Engineering a nanobody against an MmcQ/YjbR family DNA-binding protein

The target, an MmcQ/YjbR family DNA-binding protein, had the sequence: MDRKELEEFIQTAYETEPDRPWAKYPDYLVFRHRKNKKWFALLMNVPANKLGLQGEEGLDIVNLKCDPVLVSSLCREPGFFPAYHMSKTKWISVALDGTVPEDQIRMLLDMSFEATREKNRH

The starting binder, a nanobody, had the sequence: QVQLVESGGGMVQPGGSLRLSCAASGFEEEPVFMAWVRRAPGKGPEWVSTISARGGRKYYADSVKGRFTISRDNAKNTLYLQMNSLKPEDTALYYCARFDFIESRGGYYTGWYWGQGTQVTVSS

The two are predicted to dock like this:
Amino acid sequence: MDRKELEEFIQTAYETEPDRPWAKYPDYLVFRHRKNKKWFALLMNVPANKLGLQGEEGLDIVNLKCDPVLVSSLCREPGFFPAYHMSKTKWISVALDGTVPEDQIRMLLDMSFEATREKNRH
Amino acid sequence: QVQLVESGGGMVQPGGSLRLSCAASGFEEEPVFMAWVRRAPGKGPEWVSTISARGGRKYYADSVKGRFTISRDNAKNTLYLQMNSLKPEDTALYYCARFDFIESRGGYYTGWYWGQGTQVTVSS
Repeated sequence: MDRKELEEFIQTAYETEPDRPWAKYPDYLVFRHRKNKKWFALLMNVPANKLGLQGEEGLDIVNLKCDPVLVSSLCREPGFFPAYHMSKTKWISVALDGTVPEDQIRMLLDMSFEATREKNRH
Repeated sequence: QVQLVESGGGMVQPGGSLRLSCAASGFEEEPVFMAWVRRAPGKGPEWVSTISARGGRKYYADSVKGRFTISRDNAKNTLYLQMNSLKPEDTALYYCARFDFIESRGGYYTGWYWGQGTQVTVSS
């Protein structure tokens, strides 16, 4: 799954449009819940060396809210990284270059969306 | 208060089958995502499978696709993992996990509750 496919999927599946909160980074996109405005996905293009890879070529990634144990498990696999720009224990960066299976991206996206939705105490 | 109890582990020969169960109690009634995670000796946690709240979406690690089936019975608050065609590499302690709000002194947070695990050993 590439970035364009993911953008279209998020807009359709969660019925939301992206925001561009940084004028200096016009291609950084944020998806947020309509009701509570919390972020559940952040799309960026970052130099590979900022993710611990070799080189300075840009890599499309998505940041998703993710449990610390699951972050630890997944970051041993290709295409998963401790979050860039966000809490490395509560978010994960996922490569959008075909390295990560599409169903794993969709799983993590669903979990991030659920983790950030408005929920009253129970 | 909240509890996840795994069962159904044991010793089995390669090619065999086991069915794991996870009984959940003390949680809010709203169904949530649940998962299986395993830990082999000397290794860190490895995600195995996740199921959506109502069971309509199921996700698998590539290493278990086609061999394992996750399911749930929300009326019984029970999560299952049917494991077929077991391999020595599947030997691990298998944990049940439930995504939920975790109460703390500062309010509620989201996270996973974990069980204590059930051992699966695959050897000839």

Residues are numbered sequentially along each chain, not by an antibody scheme. All structures and changes in binding described here were predicted by computation, and none was measured in a laboratory.

The site on the target was largely helical. One stretch contributed V69, L70, S72, S73, L74 and R76, with D67 in a loop just before it. Another ran from D103 to T116 and placed the nonpolar M107, M111 and A115 beside the acidic D110 and E114. A highly charged loop, R117 to H122, ended the chain, and N36 and K38 completed the site. The starting nanobody could not be placed on the target with confidence.

Variant 1. As a result of F33L/F99Y, predicted affinity toward the target fell. The first mutation replaced an aromatic ring in the binder's CDR1 with a smaller, branched side chain, and the second added a hydroxyl to a ring in CDR3. Neither design had a reliable pose, so the loss could not be traced to a contact or to one of the two mutations.

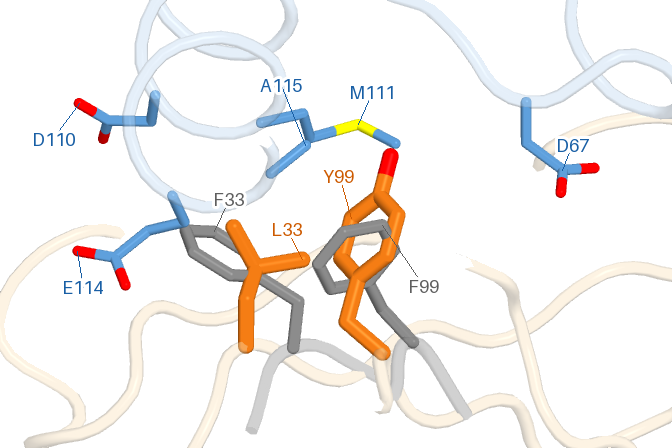
Binder mutations F33L/F99Y near target D67, D110, M111, E114 and A115, with old side chains in gray, new ones in orange and target residues in blue. Only one of the repeated predictions is pictured each time, with dashes for its possible hydrogen bonds; a bond that most other predictions lack is treated as absent in the text.

Variant 2. The Y59T/G111E variant was predicted to engage the target less strongly than the starting design did. It exchanged a large aromatic residue in CDR2 for a small polar one and put an acid in place of a CDR3 glycine. Either lost surface or reduced loop flexibility could have been responsible, but the binding mode remained uncertain.

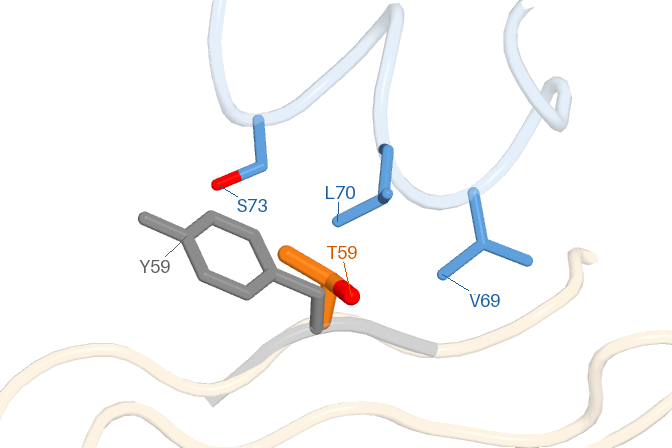
Y59T near target V69, L70 and S73, with the old binder laid onto the new pose.

Variant 3. Y59F/F101D/W112A likely made the nanobody a looser binder than the starting design. Removing the hydroxyl from Y59 in CDR2 was chemically modest, whereas CDR3 gave up two large rings for an acid and a methyl group. The loss of nonpolar surface was a plausible cause, although there was no dependable pose to confirm it.

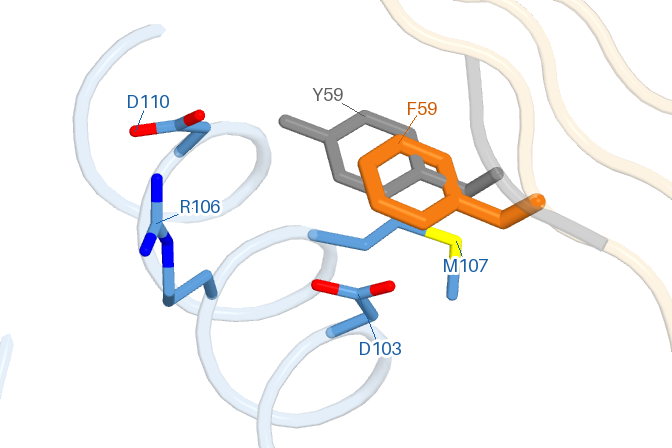
Y59F near target D103, R106, M107 and D110.

Variant 4. With F33K alone, computed affinity dropped. This single mutation showed that the predictions preferred phenylalanine to a flexible, positively charged side chain at this CDR1 position. It suggested a use for the ring, though the binder's placement was too uncertain to identify a partner on the target.

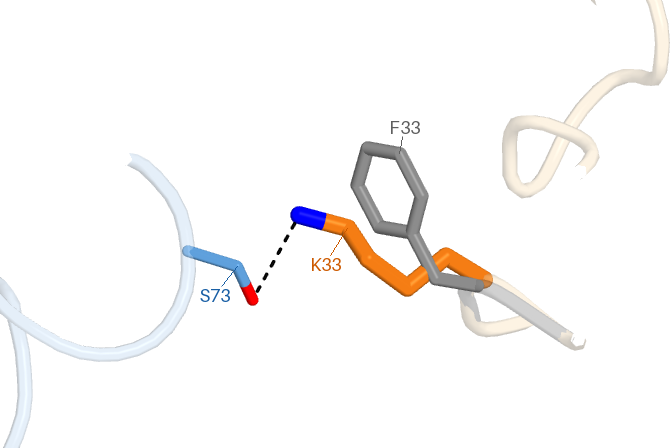
F33K near target S73, with the old binder laid onto the new pose.

Variant 5. The E28S variant was predicted to engage the target about as strongly as the starting design did. Replacing this CDR1 acid with a small neutral residue left the pose unresolved, and the charge appeared to matter little. The mutation was not carried forward.

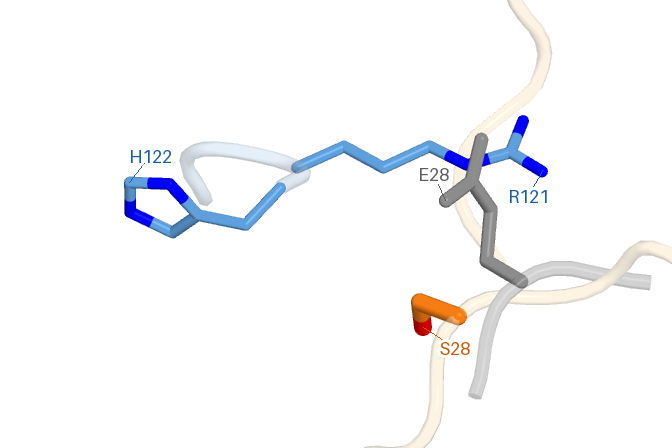
E28S near target R121 and H122.

Variant 6. E30Y/Y59D was expected to make the nanobody a looser binder. CDR1 traded an acid for an aromatic ring while CDR2 did the reverse, so the overall composition hardly changed. No trustworthy contacts were available, but the result suggested that it mattered where the ring and the charge sat.

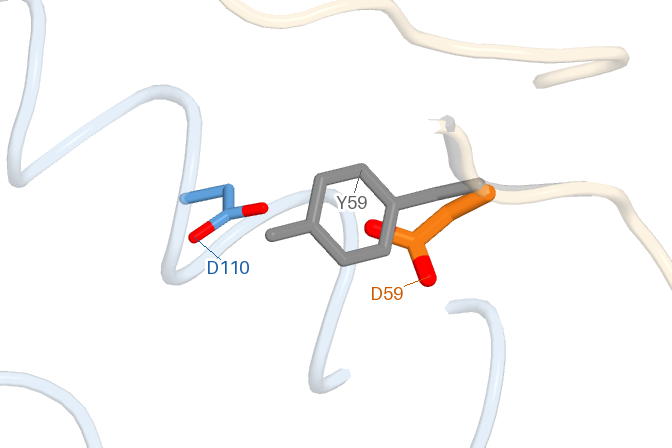
Y59D near target D110, with the old binder laid onto the new pose.

Variant 7. Following E30W/Y59E, predicted affinity declined. This was a similar exchange, with a larger ring in CDR1 and a longer acid in CDR2, and it too gave no settled pose. Every variant that altered binder Y59 had fared worse, which hinted that the tyrosine was useful, although it was never mutated alone.

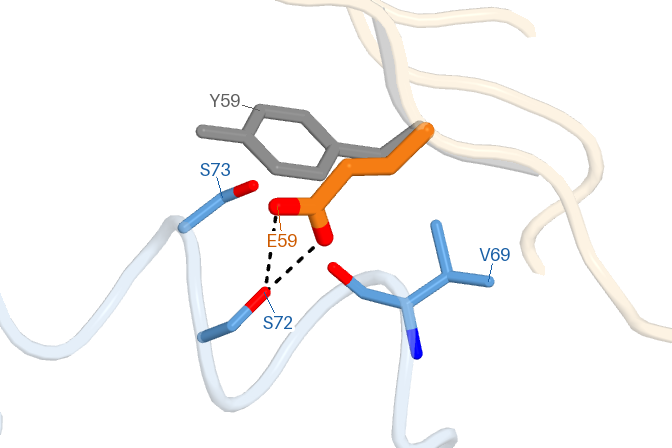
Y59E near target V69, S72 and S73, with the old binder laid onto the new pose.

Variant 8. The E28T/E30I/T110S variant engaged the target, as modelled, about as strongly as the starting design did. It removed two acids from CDR1 and a methyl group from CDR3 without defining a binding mode. Unless opposing effects cancelled, these binder positions were fairly tolerant. None of the mutations was kept.

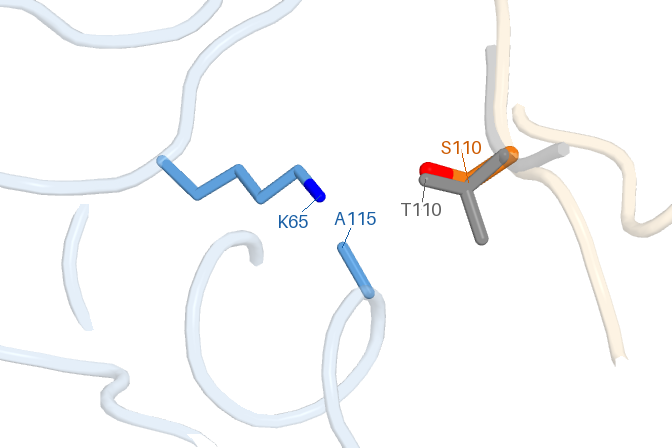
T110S near target K65 and A115.

Variant 9. E28N/F33N likely loosened binding relative to the starting design. Both CDR1 residues became small polar amides, and the pose stayed uncertain. Because binder position 28 had accepted serine and threonine, removal of the F33 ring was the more probable cause, in line with F33K.

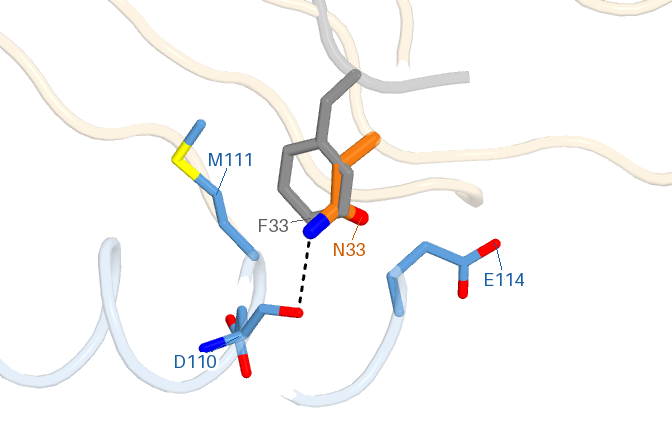
F33N near target D110, M111 and E114.

Variant 10. As a result of T50N/G111H/W112K, the binder lost predicted affinity. CDR2 received an amide, while in CDR3 a glycine gained a bulky side chain and the neighbouring tryptophan became a lysine. Without a credible pose the effects could not be told apart, and the starting design remained the best so far.

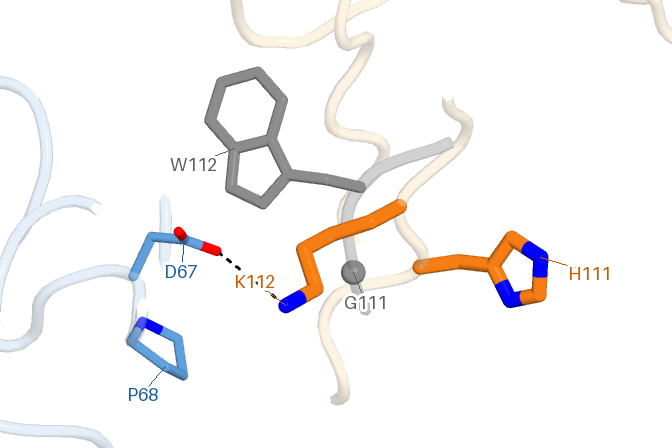
G111H/W112K near target D67 and P68, with the old binder laid onto the new pose.

Variant 11. The V32P variant was predicted to engage the target more strongly than the starting design did, and it adopted a well-defined pose. Binder F33 lay against target D110, M111 and E114, binder T50 against target M107, and binder W112 against target D67 and M111. The new CDR1 proline itself only grazed target E114. Since proline restricts the backbone, it may have helped by holding the loop, and the adjacent F33, in a suitable shape. V32P was carried forward.

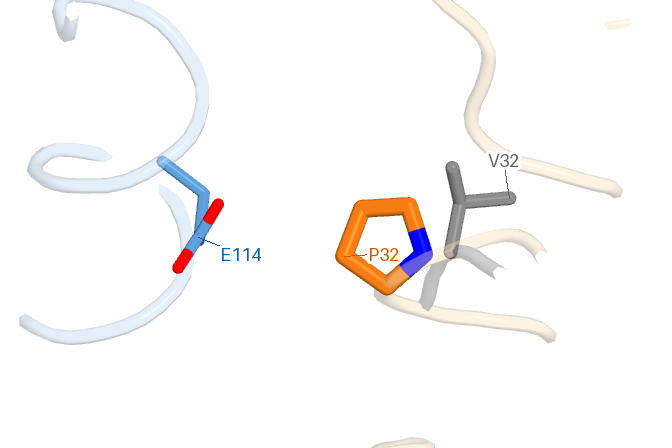
V32P near target E114.

Variant 12. F33D/T50L/W112R likely made the nanobody a looser binder than the best design so far, and the pose became uncertain again. The mutations, one in each CDR, replaced residues that had covered target M107 and M111. Aspartate at binder position 33 would have faced the target's acidic D110 and E114, and arginine at 112, though complementary to target D67, was probably a poorer partner for methionine. The effect of the larger leucine could not be separated from these.

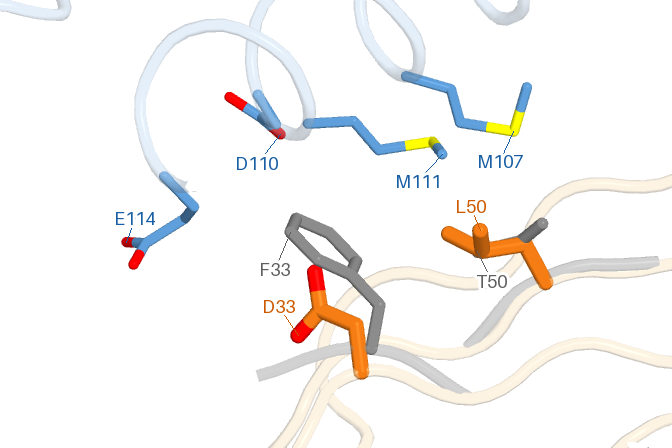
F33D/T50L near target M107, D110, M111 and E114, with the variant laid onto the earlier design's pose.

Variant 13. With F99M/D100A in CDR3, predicted affinity rose. Binder F99 had rested on target A115, whereas M99 reached target M111 and E114, perhaps because a flexible chain followed the helix surface better than a rigid ring. Binder position 100 made no lasting contact before or after, so any benefit from removing its charge was presumably indirect. Both mutations were kept alongside V32P.

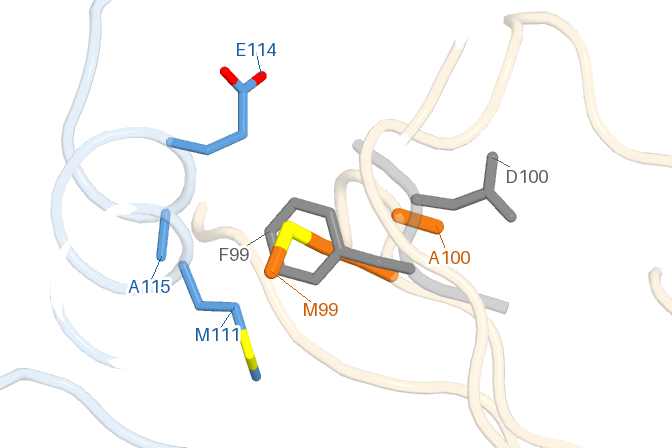
F99M/D100A near target M111, E114 and A115.

Variant 14. The F101Y/I102V/T110A variant was predicted to engage the target far more strongly than the best design so far did. In CDR3, F101 had leaned on target K119. Y101 kept that contact and also met target E114, forming a hydrogen bond for which its new hydroxyl was well suited. Binder position 102 had no steady contact in either form. Binder T110 had packed against target A115 and hydrogen-bonded to its backbone, while A110 only brushed target E114 and A115. Elsewhere, binder Y108 gained a backbone-to-backbone hydrogen bond with target K119, and binder Y109 gained a hydrogen bond to target N36 and packing against K38, although binder F33 lost touch with target E114. CDR3 seemed to have settled into a better fit. No single mutation could be credited, and all three were carried forward.

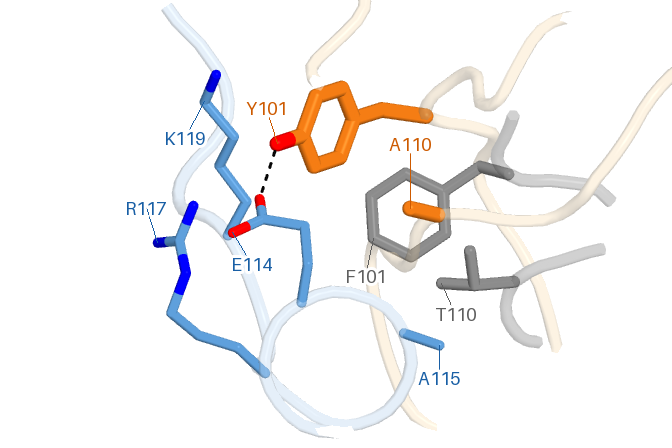
F101Y/T110A near target E114, A115, R117 and K119.

Variant 15. Y108I/W112F, both in CDR3, was expected to give a looser binder than the best design so far. Y108 had lain along target K119 and R121, but isoleucine held neither these contacts nor the backbone hydrogen bond. The smaller ring of F112 still met target D67 and M111 but no longer reached L70. Binder Y109, though unchanged, lost its hydrogen bond to target N36 and its packing against T116 and R117. The large rings may therefore have helped to position the surrounding loop, and both were retained.

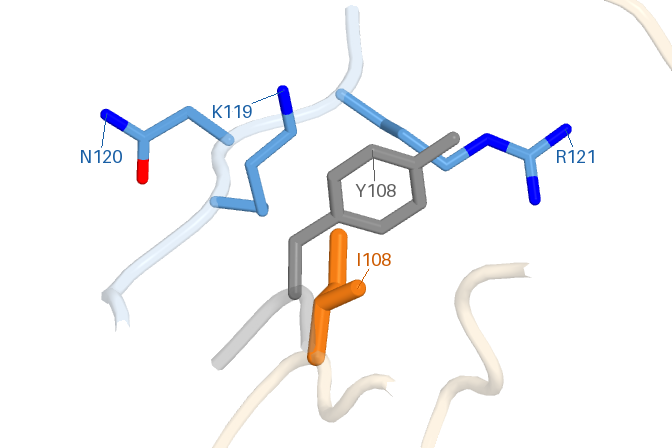
Y108I near target K119, N120 and R121.

Variant 16. As a result of E30P/Y109E, computed affinity fell. Binder position 30 in CDR1 had no stable contact either way. In CDR3, Y109 had hydrogen-bonded to target N36 and nestled against K38, T116, R117 and E118, and glutamate kept none of this despite the basic residues nearby. Binder Y108 also lost its backbone bond to target K119. At target E114, binder F33 regained contact and binder Y101 traded packing for a bond to the backbone, evidently without compensating. The missing tyrosine was the likelier cause, and the variant was set aside.

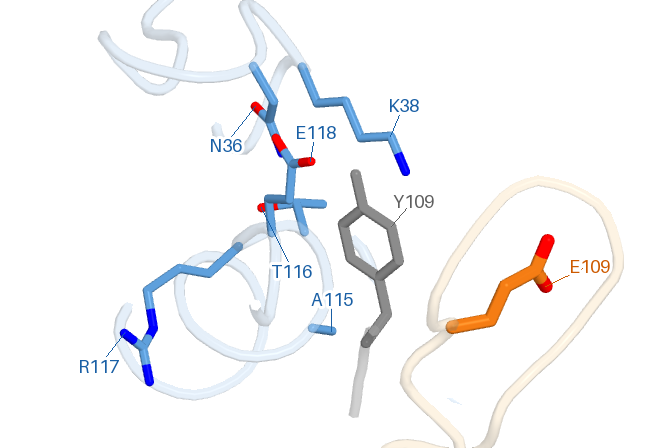
Y109E near target N36, K38, T116, R117 and E118.

Variant 17. The G55T/E103D variant was predicted to engage the target more strongly than the best design so far did. Binder position 55 in CDR2 made no persistent contact as either residue. In CDR3, the shorter D103 preserved the salt bridge that E103 had made with target R121 and also packed against that arginine. Binder framework residue W47 gained contact with target Q104, while binder Y101 lost its packing against target E114. A snugger ion pair may have helped, but these small shifts did not clearly explain the gain. Both mutations were kept.

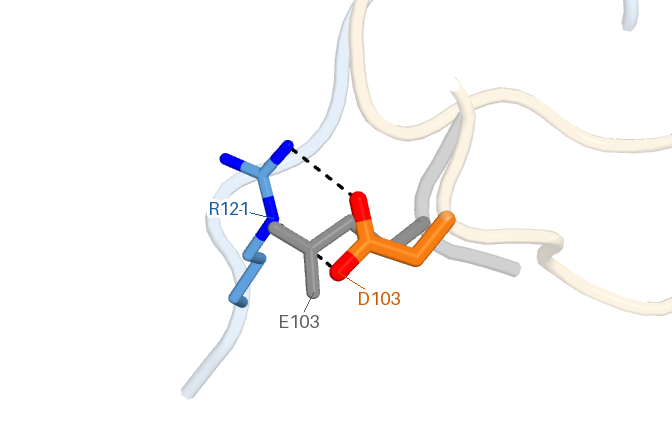
Binder E103D near target R121.

Variant 17 was the best design overall, with predicted binding far stronger than at the start. It carried V32P/G55T/F99M/D100A/F101Y/I102V/E103D/T110A and had the sequence: QVQLVESGGGMVQPGGSLRLSCAASGFEEEPPFMAWVRRAPGKGPEWVSTISARTGRKYYADSVKGRFTISRDNAKNTLYLQMNSLKPEDTALYYCARMAYVDSRGGYYAGWYWGQGTQVTVSS

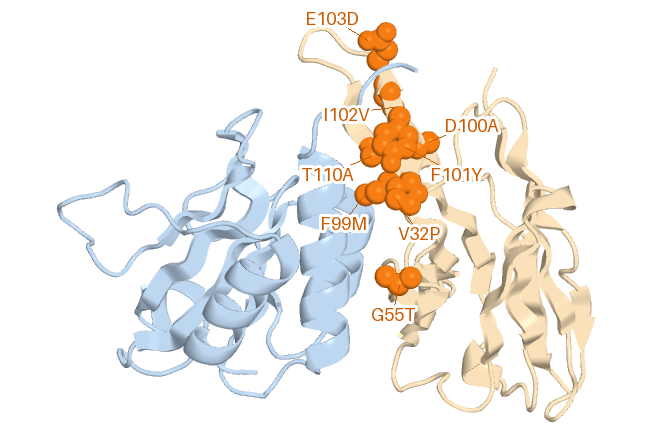
The whole final complex, with the target in pale blue, the binder in pale orange and the side chains that differ from the start as orange spheres.

Taken together, the predictions favored a binder that covered the target's helical patch around M107 and M111 with uncharged, mostly aromatic side chains: F33, T50, Y59 and W112. Proline was preferred to valine at binder position 32, probably for loop shape. Target E114 was met by packing from binder P32 and M99, a hydrogen bond from Y101 and a salt bridge from R54. Binder framework residues P45, W47 and W114, which were never varied, extended the interface over the target's V69 to R76 stretch.

Along the target's charged terminal loop, the predictions favored tyrosines at binder positions 108 and 109, which combined broad packing with hydrogen bonds. They also favored acids facing the basic residues, with binder E29 paired to target K119 and binder D103 to target R121. Binder position 28 appeared tolerant. The changes they disfavored were replacing F33, shrinking the rings at 108 and 112, and putting charges in place of the aromatics at 59, 101, 109 or 112, although of these only position 33 was tested on its own.